Researcher: Which surface does this minibinder cover on the target, a Lar family restriction alleviation protein from Eubacteriales?

The target sequence is: MSVKIPTICPYCGGKVIFTDSAVLYGGKSYGDIYLCTNCNASVGVHNGTRRPLGTLANSVLKLKRQEVHRVFDGWWKAQKLGHGEAYRWLAGQMKLPVHRTHIGQFDMVQCEQTIQAVYAAQTEKEAA

The starting binder is: MILKKIKKKGYEFILEAVPDENGKLYYWVYIIMPNGGYLYEDSFKTLKEGKKEFKQVIKDYTQ

Predicted complex (target, then binder):
Amino acid sequence: MSVKIPTICPYCGGKVIFTDSAVLYGGKSYGDIYLCTNCNASVGVHNGTRRPLGTLANSVLKLKRQEVHRVFDGWWKAQKLGHGEAYRWLAGQMKLPVHRTHIGQFDMVQCEQTIQAVYAAQTEKEAA
Amino acid sequence: MILKKIKKKGYEFILEAVPDENGKLYYWVYIIMPNGGYLYEDSFKTLKEGKKEFKQVIKDYTQ
Repeated sequence: MSVKIPTICPYCGGKVIFTDSAVLYGGKSYGDIYLCTNCNASVGVHNGTRRPLGTLANSVLKLKRQEVHRVFDGWWKAQKLGHGEAYRWLAGQMKLPVHRTHIGQFDMVQCEQTIQAVYAAQTEKEAA
Repeated sequence: MILKKIKKKGYEFILEAVPDENGKLYYWVYIIMPNGGYLYEDSFKTLKEGKKEFKQVIKDYTQ
């Protein structure tokens, strides 16, 4: 499912605007963003467009999503799974449709659930 | 199944057919950064939609 353009922040209800990322990064621009004017949750866009790359996230969630990708990708590559096979497994763990299992759109709870599911799978394999 | 993979300007652009639990194919488009991290990922119901997005993201990041 394509990510919709955010207009209201899901975290605080604040107004979301489209602006230069320099406002978050002390004057240094990394392109355009959608930004919640109340809590500073933000998301970047595809280069030169207004199409969001994902859902709004604060800095903590952005870092957590990166960690989830590192942990999950490292695991399924070490298991020699295919990408689609890995995401079918993850969808089962998350109780989500496969086509909606996109880590870049996970909240903090979903991110932690992914890490715990990977850890549990690693522990079970080592015990066997 | 990966249908197309293109590397440009350090990014990888992938179009992949991925079956769901019922065997229905969805068409995933995703972008991997030079560091291995995922920049963007989404899925589409039809191959036509997936191919359109695949071409669009390559255009976005190479112009």

Modeller: It covers a histidine-rich face made of helices, loops and the target's N-terminus. Target H69, H83 and Y87 lie in helices, while H46, R51, L53, V98, H99 and H102 lie in loops. The binder meets them with its strands and its helix. All structures and binding effects here are computed estimates that experiments would have to confirm.

Researcher: What happens with the binder mutations W28->Y/S43->G?

Modeller: The pair ranks far worse than the start. In the binder's third strand, W28 packs against target H83, Y87, V98 and H102, while S43, in the fourth, hydrogen-bonds to target H102 and the H99 backbone. The variant has no reliable pose, and this trial cannot separate the two mutations.

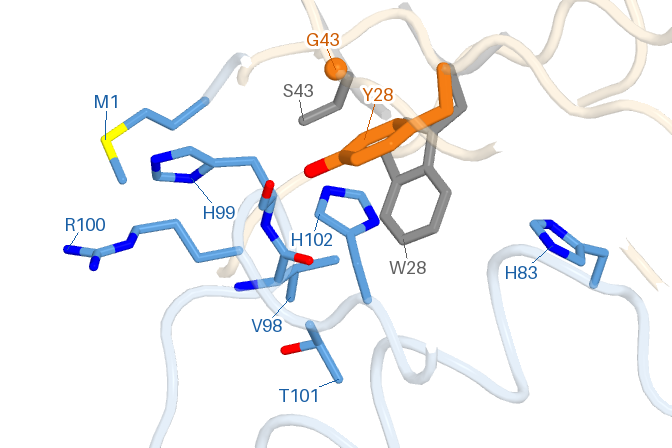
W28->Y/S43->G overlaid on the earlier pose near target H83, V98, H99 and H102, with old side chains gray, new ones orange and target residues blue. The close-ups each come from a single predicted structure, whose polar contacts are dashed; the text follows the consensus of the predictions, so the two can differ.

Researcher: And I6->V?

Modeller: It ranks about level with the start. This first-strand position makes no steady target contact with either side chain, so losing a methyl group probably matters little.

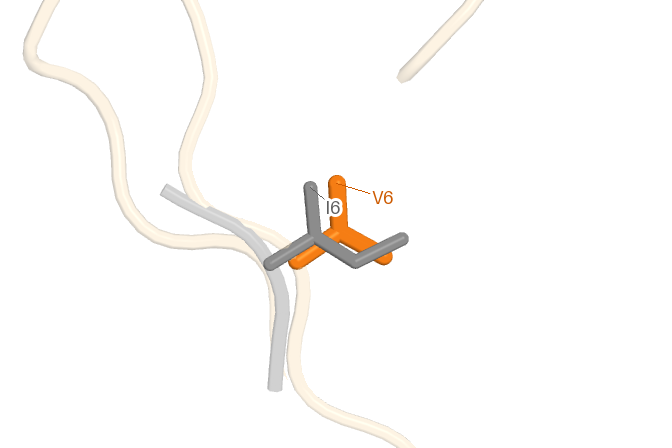
I6->V, with no target residue near enough to draw.

Researcher: What about Q63->L?

Modeller: The computed effect is neutral. Neither residue at the binder's C-terminus engages the target consistently. Binder E41 gains packing against target G104, but the start remains the running best.

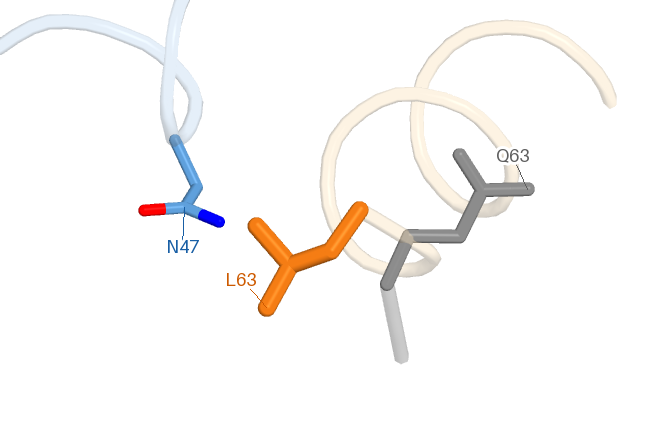
Q63->L beside target N47.

Researcher: How does I31->S fare?

Modeller: Predicted affinity is essentially unchanged, so I31 stays. In the third strand it only grazes target H46, and serine makes no steady contact. Elsewhere, new hydrogen bonds from binder E21 and Y38 may offset lost packing between binder Y40 and target L53.

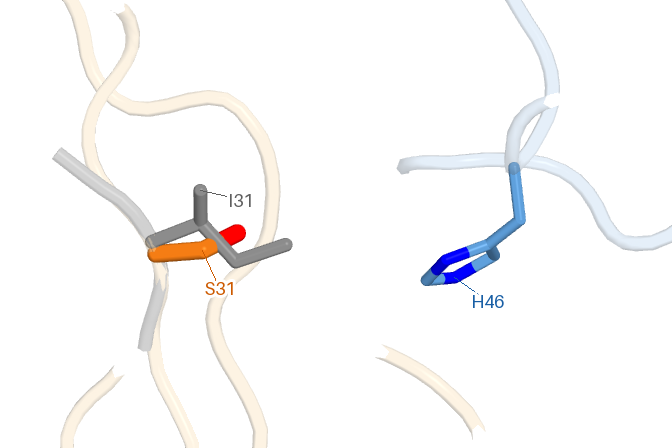
I31->S beside target H46.

Researcher: What does Y26->L do?

Modeller: It brings a large predicted loss. Y26, in the third strand, rests against target H99, whereas the leucine variant cannot be placed with confidence. A flat aromatic ring probably suits that histidine better than a branched side chain.

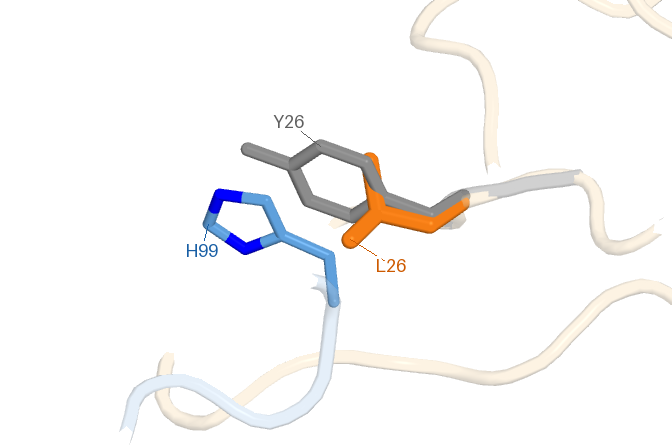
Y26->L overlaid on the earlier pose beside target H99.

Researcher: And E21->I?

Modeller: That is computed to be strongly unfavorable. The loop residue E21 only brushes target V98, yet isoleucine leaves no dependable pose. So slight a contact does not explain the result.

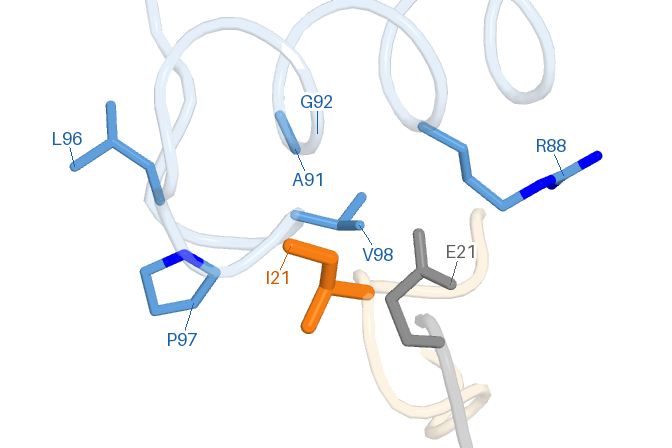
E21->I overlaid on the earlier pose near target R88, P97 and V98.

Researcher: What comes of Y61->H?

Modeller: It ranks far better and becomes the running best. Like tyrosine, this helix histidine hydrogen-bonds to target H46 and packs against H46 and N47. Elsewhere, the binder's P19 backbone, Y30 and Y38 gain hydrogen bonds to target R88, H83 and D73, respectively, while its D60 backbone loses one to N47. The smaller ring may let the whole binder seat better.

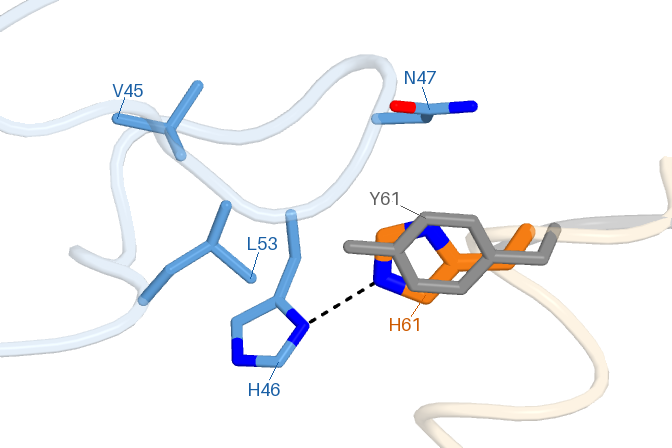
Y61->H among target V45, H46, N47 and L53.

Researcher: On that background, what about Y40->S?

Modeller: It is expected to reduce affinity sharply. The fourth-strand tyrosine lies against target H46 and L53, which serine hardly reaches. The newly gained bonds to R88, H83 and D73 also vanish, suggesting that this ring helps position the binder.

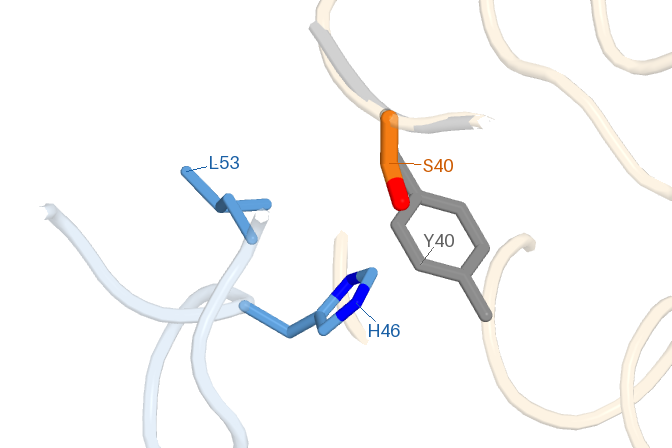
Y40->S beside target H46 and L53.

Researcher: And Q56->R?

Modeller: The variant ranks far below the running best. Q56, on the helix, sits at the fringe of target R51, and arginine yields no trustworthy pose. Repulsion between the positive charges is a plausible cause.

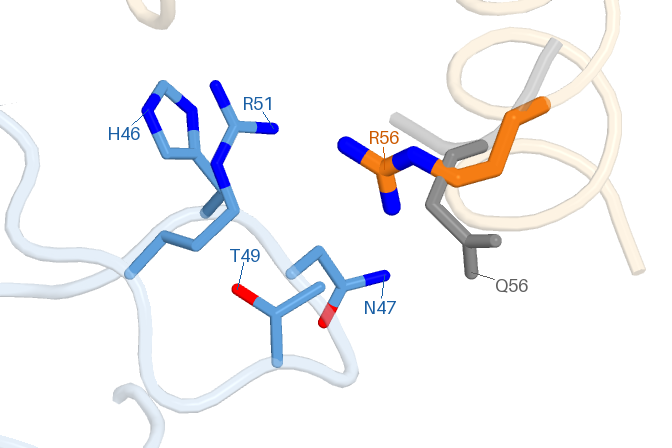
Q56->R near target H46, N47, T49 and R51.

Researcher: What does W28->Y do alone?

Modeller: The predicted loss is large even with S43 intact. Tryptophan's packing against target H83, Y87, V98 and H102 gives way to an unresolved pose. Tyrosine's hydroxyl may be hard to accommodate among those side chains.

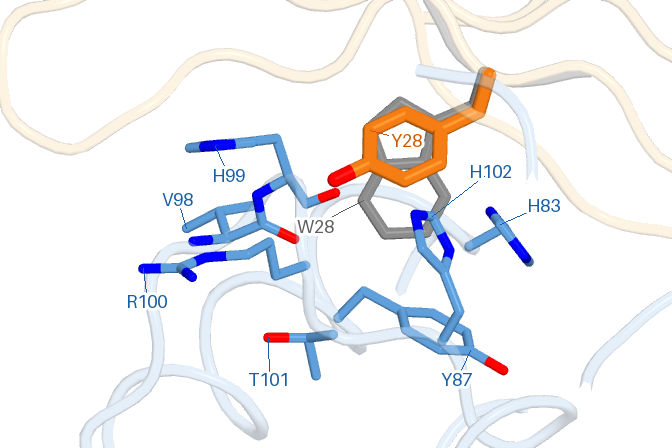
W28->Y overlaid on the earlier pose near target H83, Y87, V98 and H102.

Researcher: How about H61->L?

Modeller: It is computed to be highly unfavorable. Leucine gives up histidine's hydrogen bond to target H46 and its packing on H46 and N47, merely skimming the target's Y30. Distant contacts with target G84 and R88 go too, despite new bonds to V98 and Q105. A ring that can hydrogen-bond seems important here.

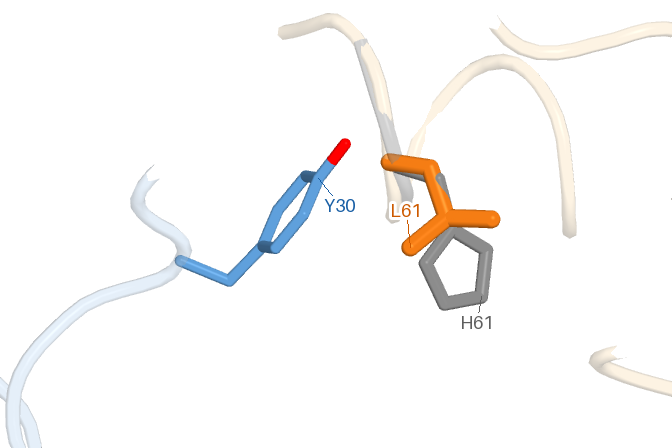
H61->L near target Y30, with the old binder overlaid on the new pose.

Researcher: And E21->L?

Modeller: This ranks much worse. Glutamate lightly touches target P97 and V98, leucine instead grazes R88, and binder Y38 loses its bond to target D73. Given the isoleucine result, this loop may prefer a polar or acidic residue, though the contacts leave the reason unclear.

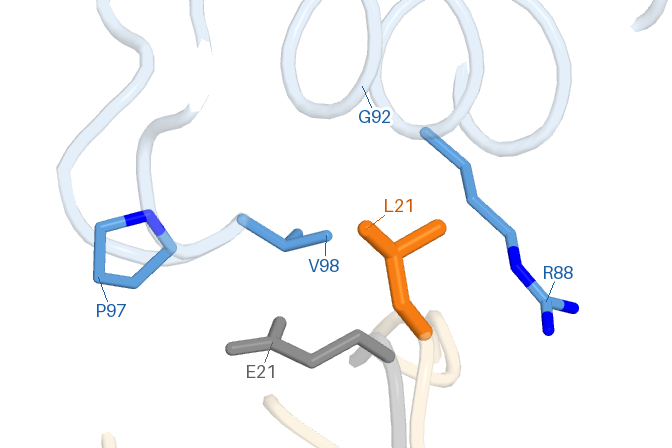
E21->L near target R88, G92, P97 and V98.

Researcher: What follows from E16->D?

Modeller: A steep drop in affinity is predicted. From the second strand, E16 packs on target H83 and hydrogen-bonds to both H83 and the G84 backbone. Aspartate keeps only the H83 bond, and the bonds made by binder P19, Y30 and Y38 disappear. The charge is the same, so reach probably matters.

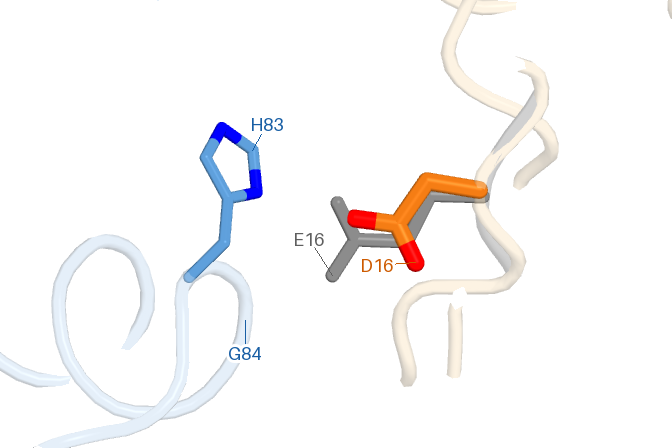
E16->D beside target H83 and G84.

Researcher: What about W28->F?

Modeller: It gives a clear predicted gain and joins H61 in the running best. Phenylalanine lets go of target H83 but still packs against Y87, V98 and H102. Binder Y26 now reaches target V98 and binder E41 hydrogen-bonds to Y87, although P19 loses its bond to R88. Since tyrosine fares poorly, the site appears to favor a compact ring without a hydroxyl.

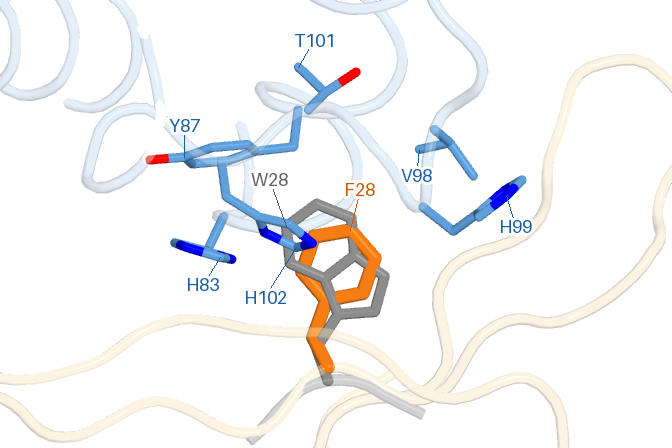
W28->F among target H83, Y87, V98 and H102.

Researcher: And D20->L/E53->F?

Modeller: Together they rank far worse. Second-strand D20 packs on target V98, and helix residue E53 forms a salt bridge with target R51. The variant has no convincing pose. Removing the salt bridge could contribute, but neither mutation is tested alone.

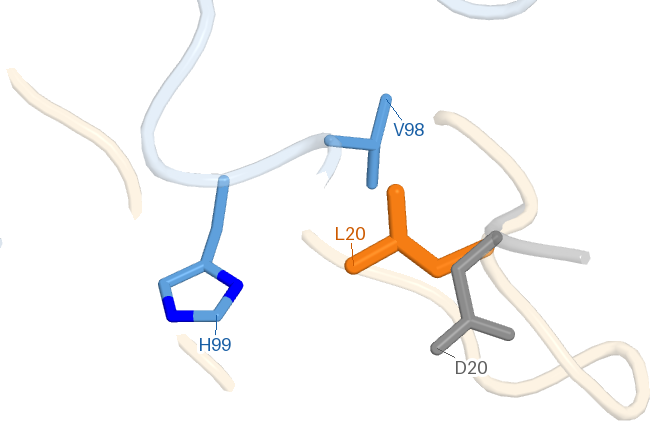
D20->L overlaid on the earlier pose beside target V98 and H99.

Researcher: How does Y26->W/V57->S fare?

Modeller: The pair is expected to enhance affinity, and both enter the running best. W26 keeps tyrosine's packing on target V98 and H99, with a broader ring. On the helix, V57 grazes target H46 and R51, and serine only H46. Binder V18 gains packing on target R88 and D42 a hydrogen bond to Q105, while F44 loses packing on M1. Neither mutation can be credited separately.

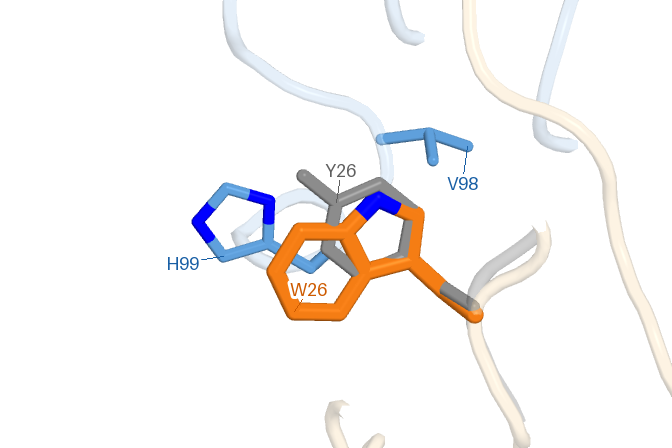
Y26->W beside target V98 and H99.

Researcher: What about D60->E?

Modeller: No appreciable change is predicted, so D60 stays. Both acids pack on target H46 and form a salt bridge from the helix to R51. Glutamate adds a hydrogen bond to H46 and packing on T49, showing that extra contacts need not improve the ranking.

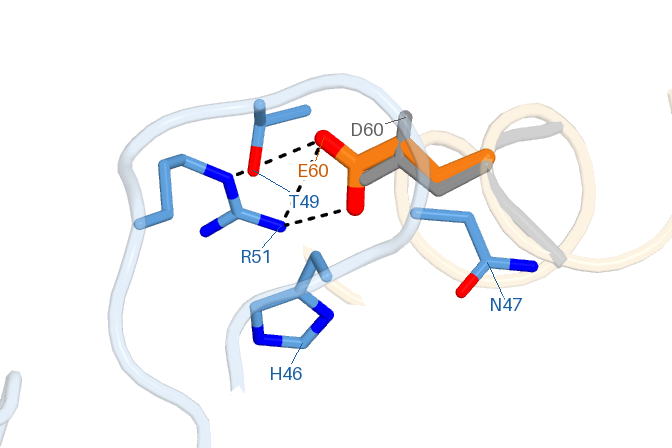
D60->E near target H46, N47, T49 and R51.

Researcher: And F44->L?

Modeller: It ranks much the same and is not kept. In the fourth strand, phenylalanine just brushes target M1 and S2. Leucine packs on M1, but binder S43 loses its backbone hydrogen bond to that residue, perhaps an even trade.

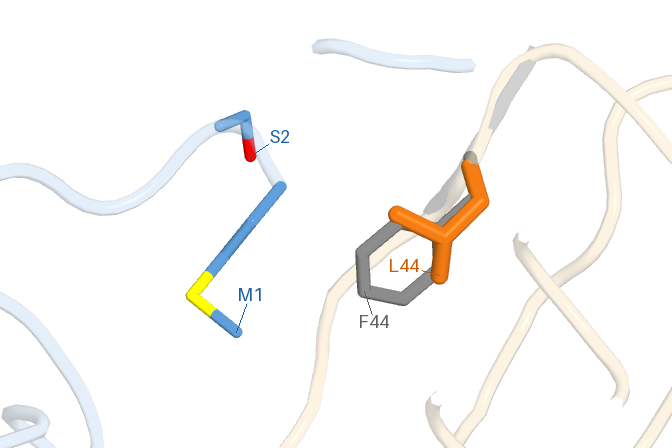
F44->L beside target M1 and S2.

Researcher: Which design comes out best overall?

Modeller: The one carrying Y26->W/W28->F/V57->S/Y61->H, which ranks far better than the start and has a confidently predicted interface.

Its sequence is: MILKKIKKKGYEFILEAVPDENGKLWYFVYIIMPNGGYLYEDSFKTLKEGKKEFKQSIKDHTQ

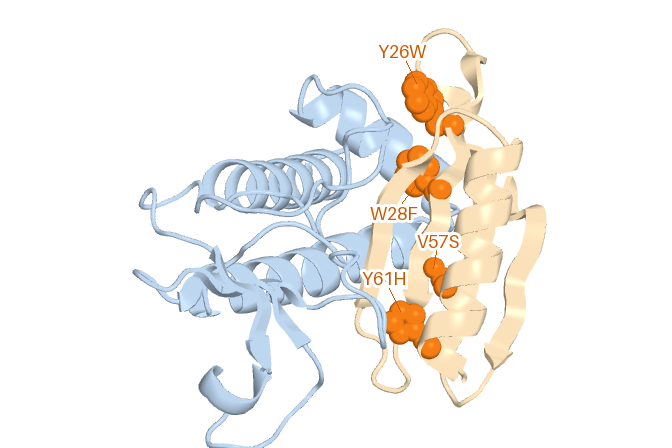
The final complex, with the target pale blue, the binder pale orange and side chains that differ from the start as orange spheres.

Researcher: So what does this target want from a binder?

Modeller: The predictions favor rings against its histidine-rich face. On the binder, that means an aromatic at 26 against target V98 and H99, phenylalanine at 28 against Y87, V98 and H102, tyrosine at 40 against H46 and L53, and histidine at 61 against H46 and N47.

Polar contacts surround them. Binder E16 has the length to reach target H83 and G84, while E53 and an acid at 60 pair with target R51. Binder Y30, Y38, E41 and S43 hydrogen-bond to target H83, D73, H69 and H102, respectively, though none is mutated alone.

The predictions disfavor leucine at binder positions 26 and 61, tyrosine at 28, shortened side chains at 16 and 40, arginine at 56, and isoleucine or leucine at 21. Positions 6, 31, 44 and 63 tolerate the mutations tried, with little predicted benefit.